Sequence edits in a minibinder against a CopG family protein

The target is a bacterial ribbon-helix-helix protein of the CopG family.

Target sequence: MEEPTISQRLGRGRIRSSRSRSLGTKITLNEEREIVIAAEREGKSASEWARDVLLREARSTRADALFTEIVATRMLLNLVLKPLATGTVMKPEEFTGVLSTVRTTKRQAATDVMEQYATAEQKER

Starting minibinder sequence: MSPIDRELLEIFRGIFEYYKLAVETGKASEEVKDMIKETLEVLARILRESGEPEALEAIRAFEEFN

Predicted starting complex, target first:
């Protein structure tokens, strides 16, 4: 018997079905350690953590990419518009550095922002 | 409010603060101020479609400032 589970964690509110299939790949001992440690940080077994990560990656959608680019745009605007609003002219090499920083950090920044929003929503309950 | 709508609203709020700063200090050229204002107008159109009360309030504050 399977009931819908309404999770208090962001992104978990779907009906659960019976799990009957498995996937396998060979990993090194060090890789296994890294996976176990990551799972423990989230309070999950390695198997459940791996399933969640694989499904998140398989379900990666245009919305996740869109959110990341919106966060990147916010970063760019903060770095560029604040000086402009106060009359400071950004040098070409400064601008190039800003673009590089945004490009290389936007995914982590998007992850951080999403966690902030999830935490704020939890706290209001 | 979805995370996307929330992030767009934060962008709007941040740019609006910079717009107010540009107008209040008088240090930005008219071209820079017009560019910032136009950006806010585009964002306002996008955010208005969300129908979210916080977004509509932020848009009204911008419209009243102008």

All structures and changes in binding described here come from computation, and none has been measured.

The first variant changes binder Ala22 to Met, in helix 1, and it falls far behind the starting design in the prediction. Ala22 rests against target Ala85, whereas the methionine variant cannot be placed reliably on the target. A long side chain probably does not fit here. The starting design remains the parent sequence, the one on which edits are made.

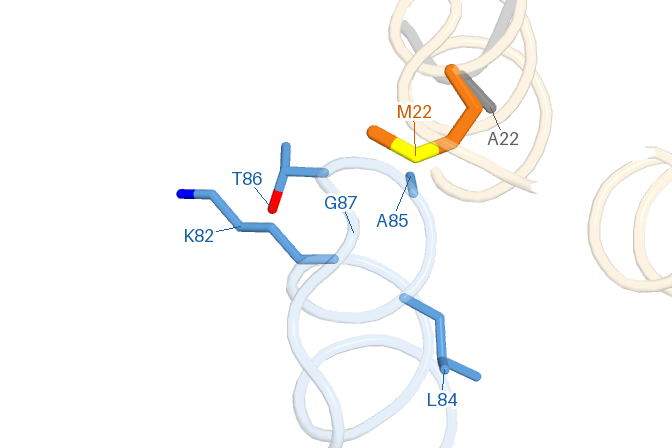
Ala22 to Met, laid onto the earlier design's pose near target Leu84, Ala85 and Thr86, with the old side chain gray, the new one orange and target residues blue. These views use one predicted model apiece and draw its polar contacts as dashes; the text goes by what most predictions agree on, which may be fewer bonds.

Changing Glu7 to Lys in helix 1 is predicted to be very damaging. The glutamate lies against target Phe67, Ile70 and Val71, forms a salt bridge with Arg74 and hydrogen bonds to Tyr117. With lysine no dependable binding mode emerges, plausibly because a positive charge now faces the arginine.

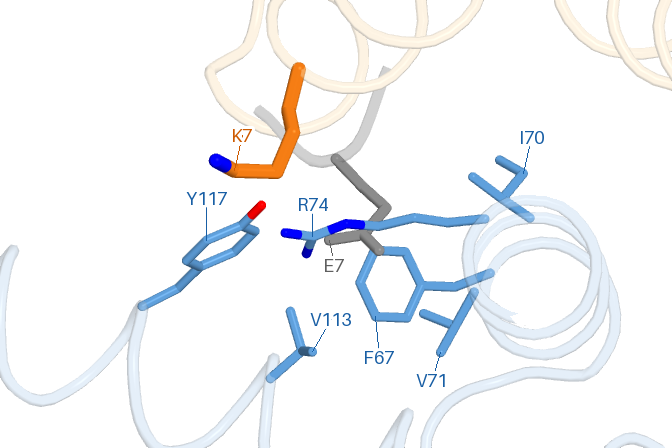
Glu7 to Lys, with target Phe67, Ile70, Val71, Arg74 and Tyr117.

With Ile11 to Met, one turn further along the helix, predicted binding is much stronger. Isoleucine contacts only target Arg74, while methionine also reaches Thr73 and Leu77. Its longer, flexible chain seems able to settle along the target helix. This variant becomes the parent sequence.

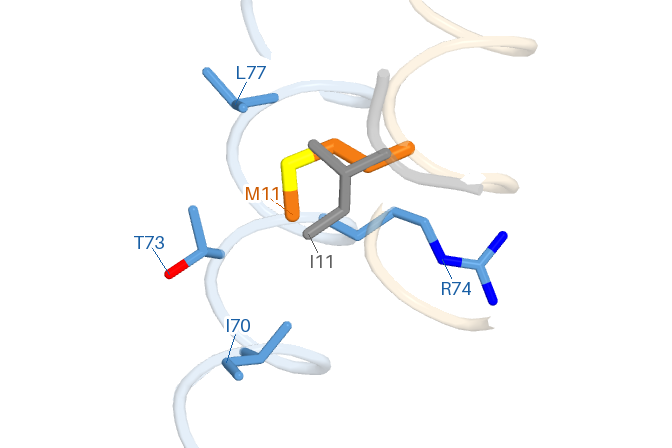
Ile11 to Met, with target Ile70, Thr73, Arg74 and Leu77.

Met11 to Leu greatly underperforms the new parent sequence in silico. Leucine keeps target Arg74 but loses Thr73 and Leu77. Nearby, binder Ile4 trades target Ile70 for Ala63 and Phe67, and binder Leu8 picks up Ile70. Hydrophobicity alone appears insufficient, since both leucine and isoleucine lack methionine's reach.

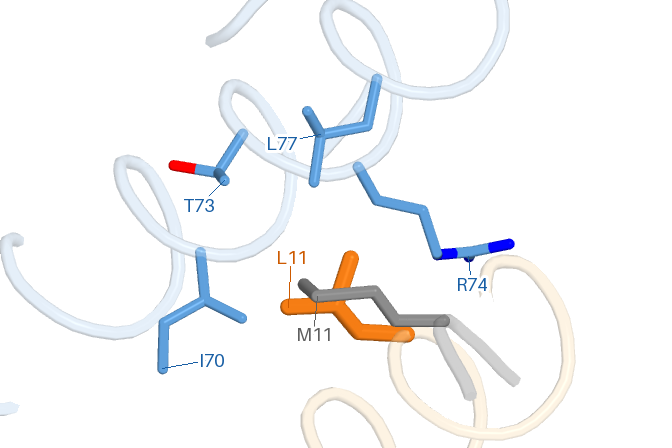
Met11 to Leu, beside target Ile70, Thr73, Arg74 and Leu77.

The edit Tyr18 to Asp, in helix 1, is predicted to destabilize the complex. Tyrosine hydrogen bonds to target Asn78 and lies across Asn78, Leu81 and Lys82. Aspartate retains Leu81 and Lys82 but has no contact with Asn78, which likely accounts for the loss.

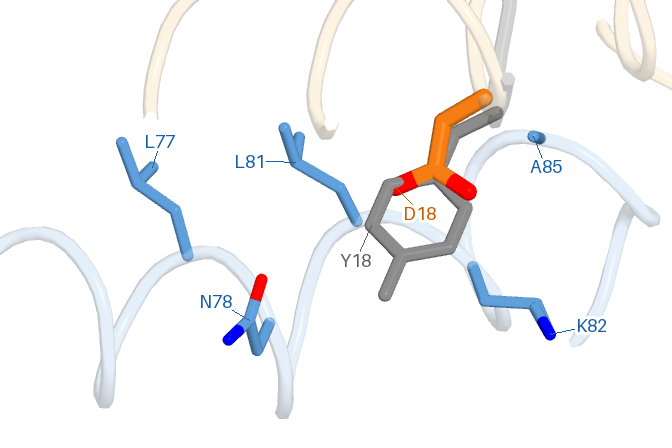
Tyr18 to Asp, with target Asn78, Leu81 and Lys82.

Predicted binding is also weaker for Glu10 to Arg in helix 1. Both side chains touch target Arg74, but the new one brings a like charge close to it, and binder Tyr18 loses its hydrogen bond to target Asn78. Repulsion is a reasonable explanation.

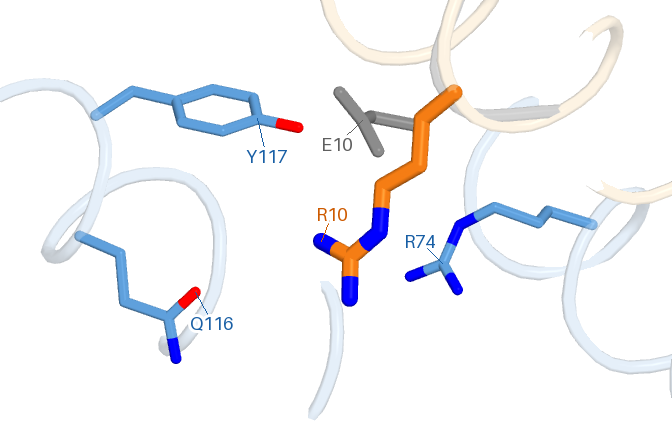
Glu10 to Arg, near target Arg74, Gln116 and Tyr117.

Gly14 to Asp, in helix 1, comes out ahead in the prediction. Glycine makes no lasting contact with the target. Aspartate forms a salt bridge with target Arg74 and both touches and hydrogen bonds to Asn78. Elsewhere, binder Met11 gains target Ile70, while binder Glu7 loses some packing against Arg74. The carboxylate appears to fill a vacant spot between two hydrogen bond donors. The parent sequence now carries Met11 and Asp14.

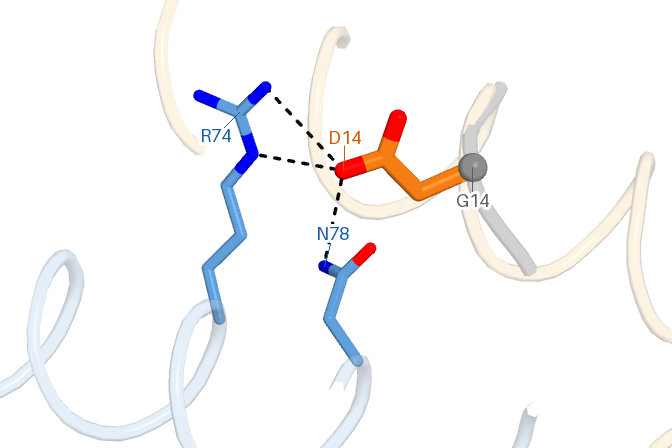
Gly14 to Asp, with target Arg74 and Asn78.

On this background, Tyr18 to Gln is predicted to be highly damaging. Glutamine still meets target Leu81 and Lys82, but the packing and hydrogen bond with Asn78 disappear. Although an amide can make such a bond, it apparently cannot match the placement of the tyrosine hydroxyl.

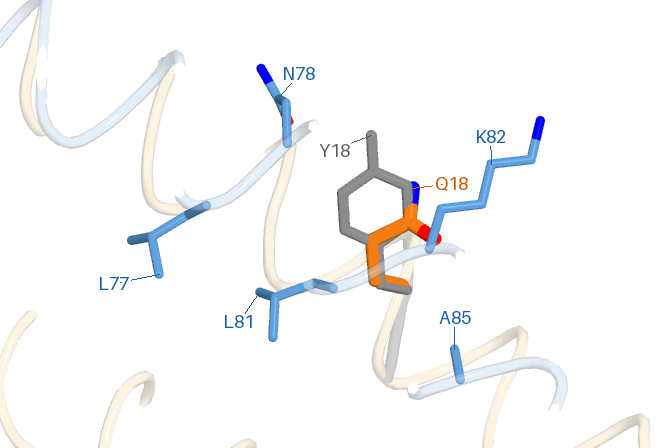
Tyr18 to Gln, beside target Asn78, Leu81 and Lys82.

In the loop after helix 1, Ala28 to Ile underperforms in silico by a wide margin. Alanine sits against target Ala85, and isoleucine contacts Leu84 instead. Binder Thr25 gains a hydrogen bond to the backbone of target Ala85, while binder Asp14 loses its packing on target Asn78. The branched side chain may nudge the binder out of its preferred seating.

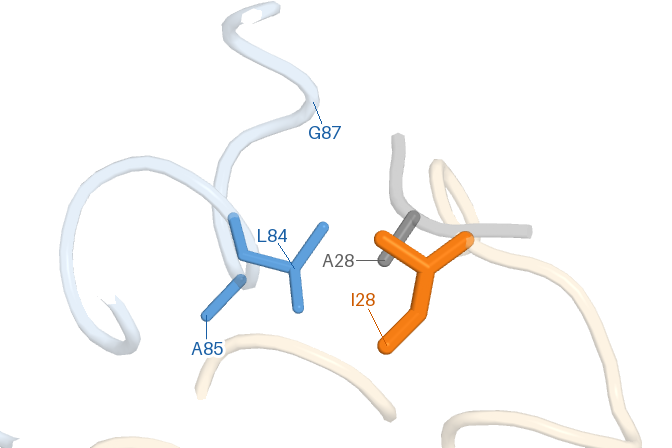
Ala28 to Ile, with target Leu84, Ala85 and Gly87.

Met35 to Gln, in helix 2, gives much weaker predicted binding. Methionine only grazes target Leu81 and Leu84, and glutamine has no consistent target contact. So small a change in contacts does not explain the result, though methionine may help support the binder's own fold.

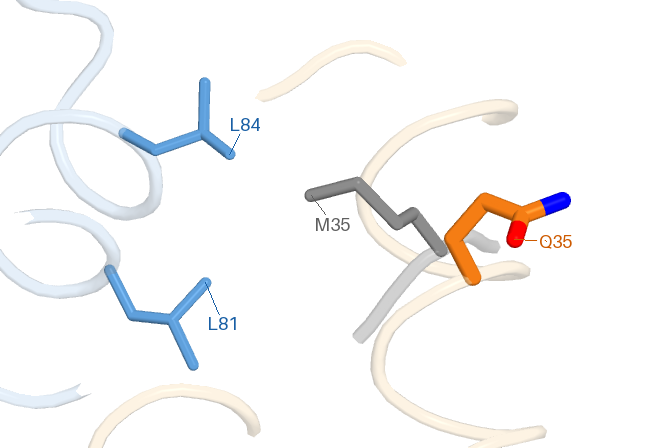
Met35 to Gln, near target Leu81 and Leu84.

Tyr18 to Asn is predicted to destabilize the complex severely. Asparagine keeps target Leu81 but gives up Asn78 and Lys82, presumably because it is too short. Binder Thr25 gains a hydrogen bond to the backbone of target Ala85 and binder Ile36 meets target Leu81, but these do not seem to compensate.

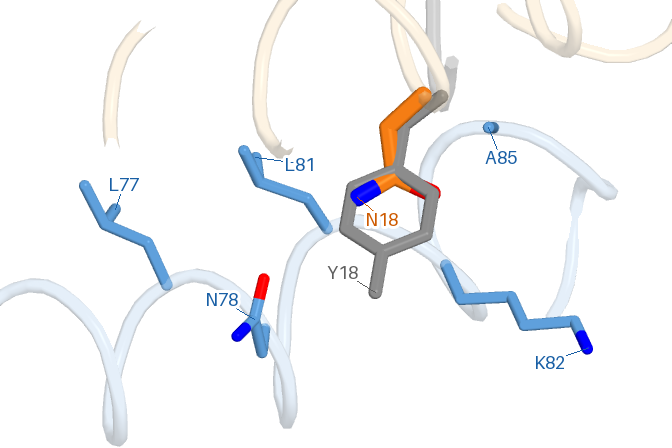
Tyr18 to Asn, with target Asn78, Leu81, Lys82 and Ala85.

The variant Tyr18 to Phe comes out far behind in the prediction. The ring still covers target Asn78, Leu81 and Lys82, but the hydrogen bond to Asn78 is gone, and binder Ile15 loses target Leu77. Since the edit removes only the hydroxyl, that group appears important. Together with the aspartate, glutamine and asparagine variants, this suggests a need for a polar tip held out on a ring.

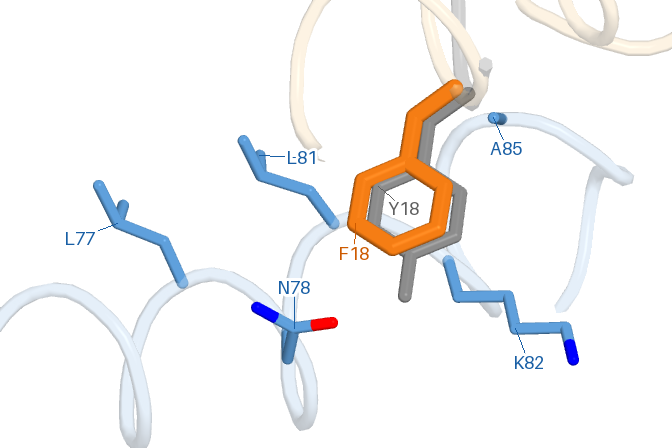
Tyr18 to Phe, with target Leu77, Asn78, Leu81 and Lys82.

For Met11 to Tyr, predicted binding is far weaker. Methionine in the parent sequence fits against target Ile70, Thr73, Arg74 and Leu77, whereas tyrosine yields no trustworthy model of the complex. A rigid ring is probably too bulky for a space that suits a slender chain.

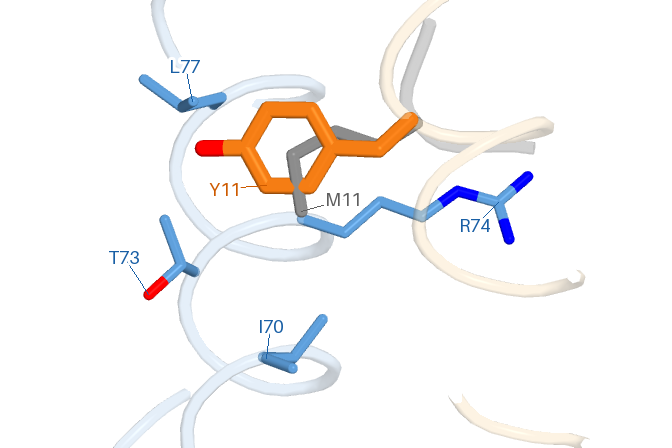
Met11 to Tyr, among target Ile70, Thr73, Arg74 and Leu77.

Glu10 to Asp is predicted to be tolerated, leaving binding about unchanged. Aspartate stays against target Arg74 and adds a salt bridge to it and a hydrogen bond to target Tyr117. These additions bring no clear benefit, perhaps because polar contacts must compete with water. The parent sequence keeps Glu10.

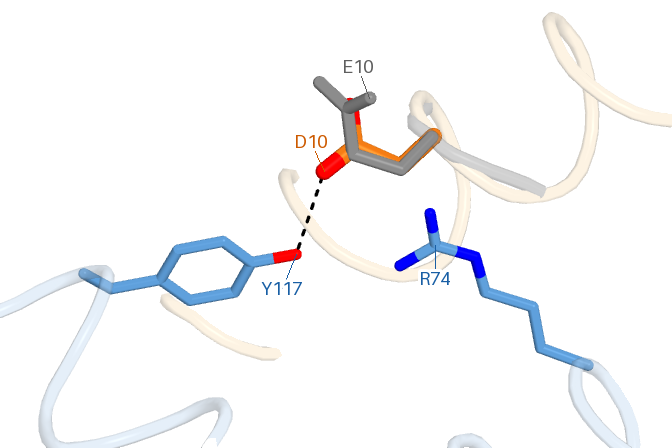
Glu10 to Asp, with target Arg74 and Tyr117.

Changing Ala28 to Tyr is predicted to be strongly damaging. Where alanine tucks against target Ala85, the tyrosine variant finds no well-defined position on the target. As with isoleucine, the likely cause is a lack of room beside the loop.

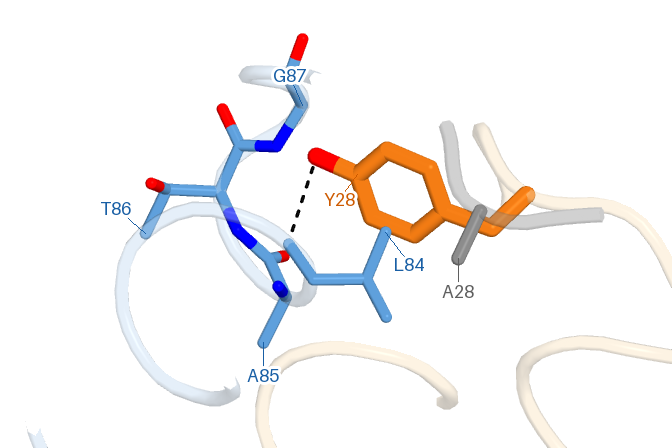
Ala28 to Tyr, near target Leu84, Ala85, Thr86 and Gly87.

Glu7 to Lys, now made alongside Met11 and Asp14, again underperforms heavily in silico. The glutamate's salt bridge to target Arg74, hydrogen bond to Tyr117 and hydrophobic contacts give way to a complex that cannot be modelled with confidence. The two retained edits apparently cannot offset this charge reversal.

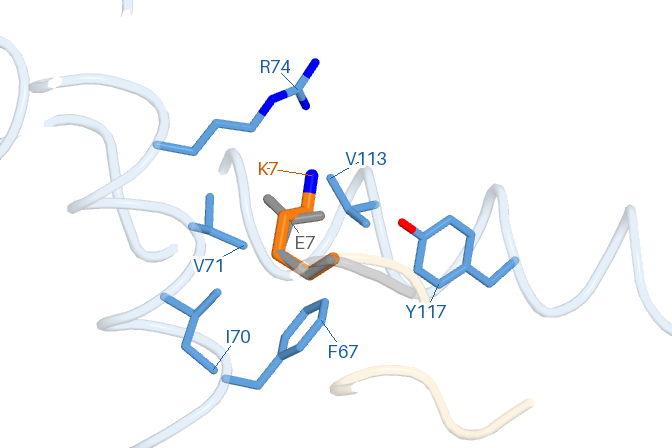
Glu7 to Lys, beside target Phe67, Ile70, Val71, Arg74 and Tyr117.

The best design overall carries Ile11 to Met and Gly14 to Asp. It far outperforms the starting design in silico, and its interface is predicted with confidence.

Final sequence: MSPIDRELLEMFRDIFEYYKLAVETGKASEEVKDMIKETLEVLARILRESGEPEALEAIRAFEEFN

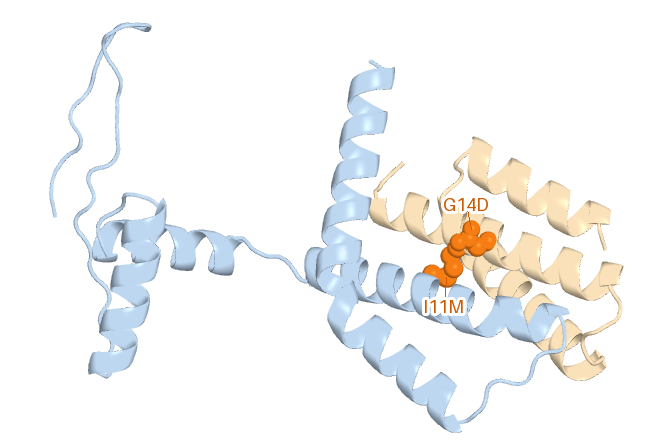
The whole final complex, with the target pale blue, the binder pale orange and the changed side chains, Met11 and Asp14, as orange spheres.

The predictions favor a binder whose first helix follows the target from Leu66 to Thr86 and presents acidic side chains to target Arg74. Binder Glu7 and Asp14 supply the salt bridges and also hydrogen bond to target Tyr117 and Asn78, respectively, while position 10 accepts glutamate or aspartate. Position 11 does best with the long, unbranched methionine, and position 18 with tyrosine, whose hydroxyl reaches target Asn78. Binder Pro3, Ile4, Leu8 and Ile15 add hydrophobic contacts, though no variant tests them.

The predictions also favor keeping alanine at binder positions 22 and 28, opposite target Ala85, and methionine at 35. They argue against positive charge at 7 or 10, branched or aromatic side chains at 11, shorter polar residues or phenylalanine at 18, extra bulk at 22 or 28, and glutamine at 35.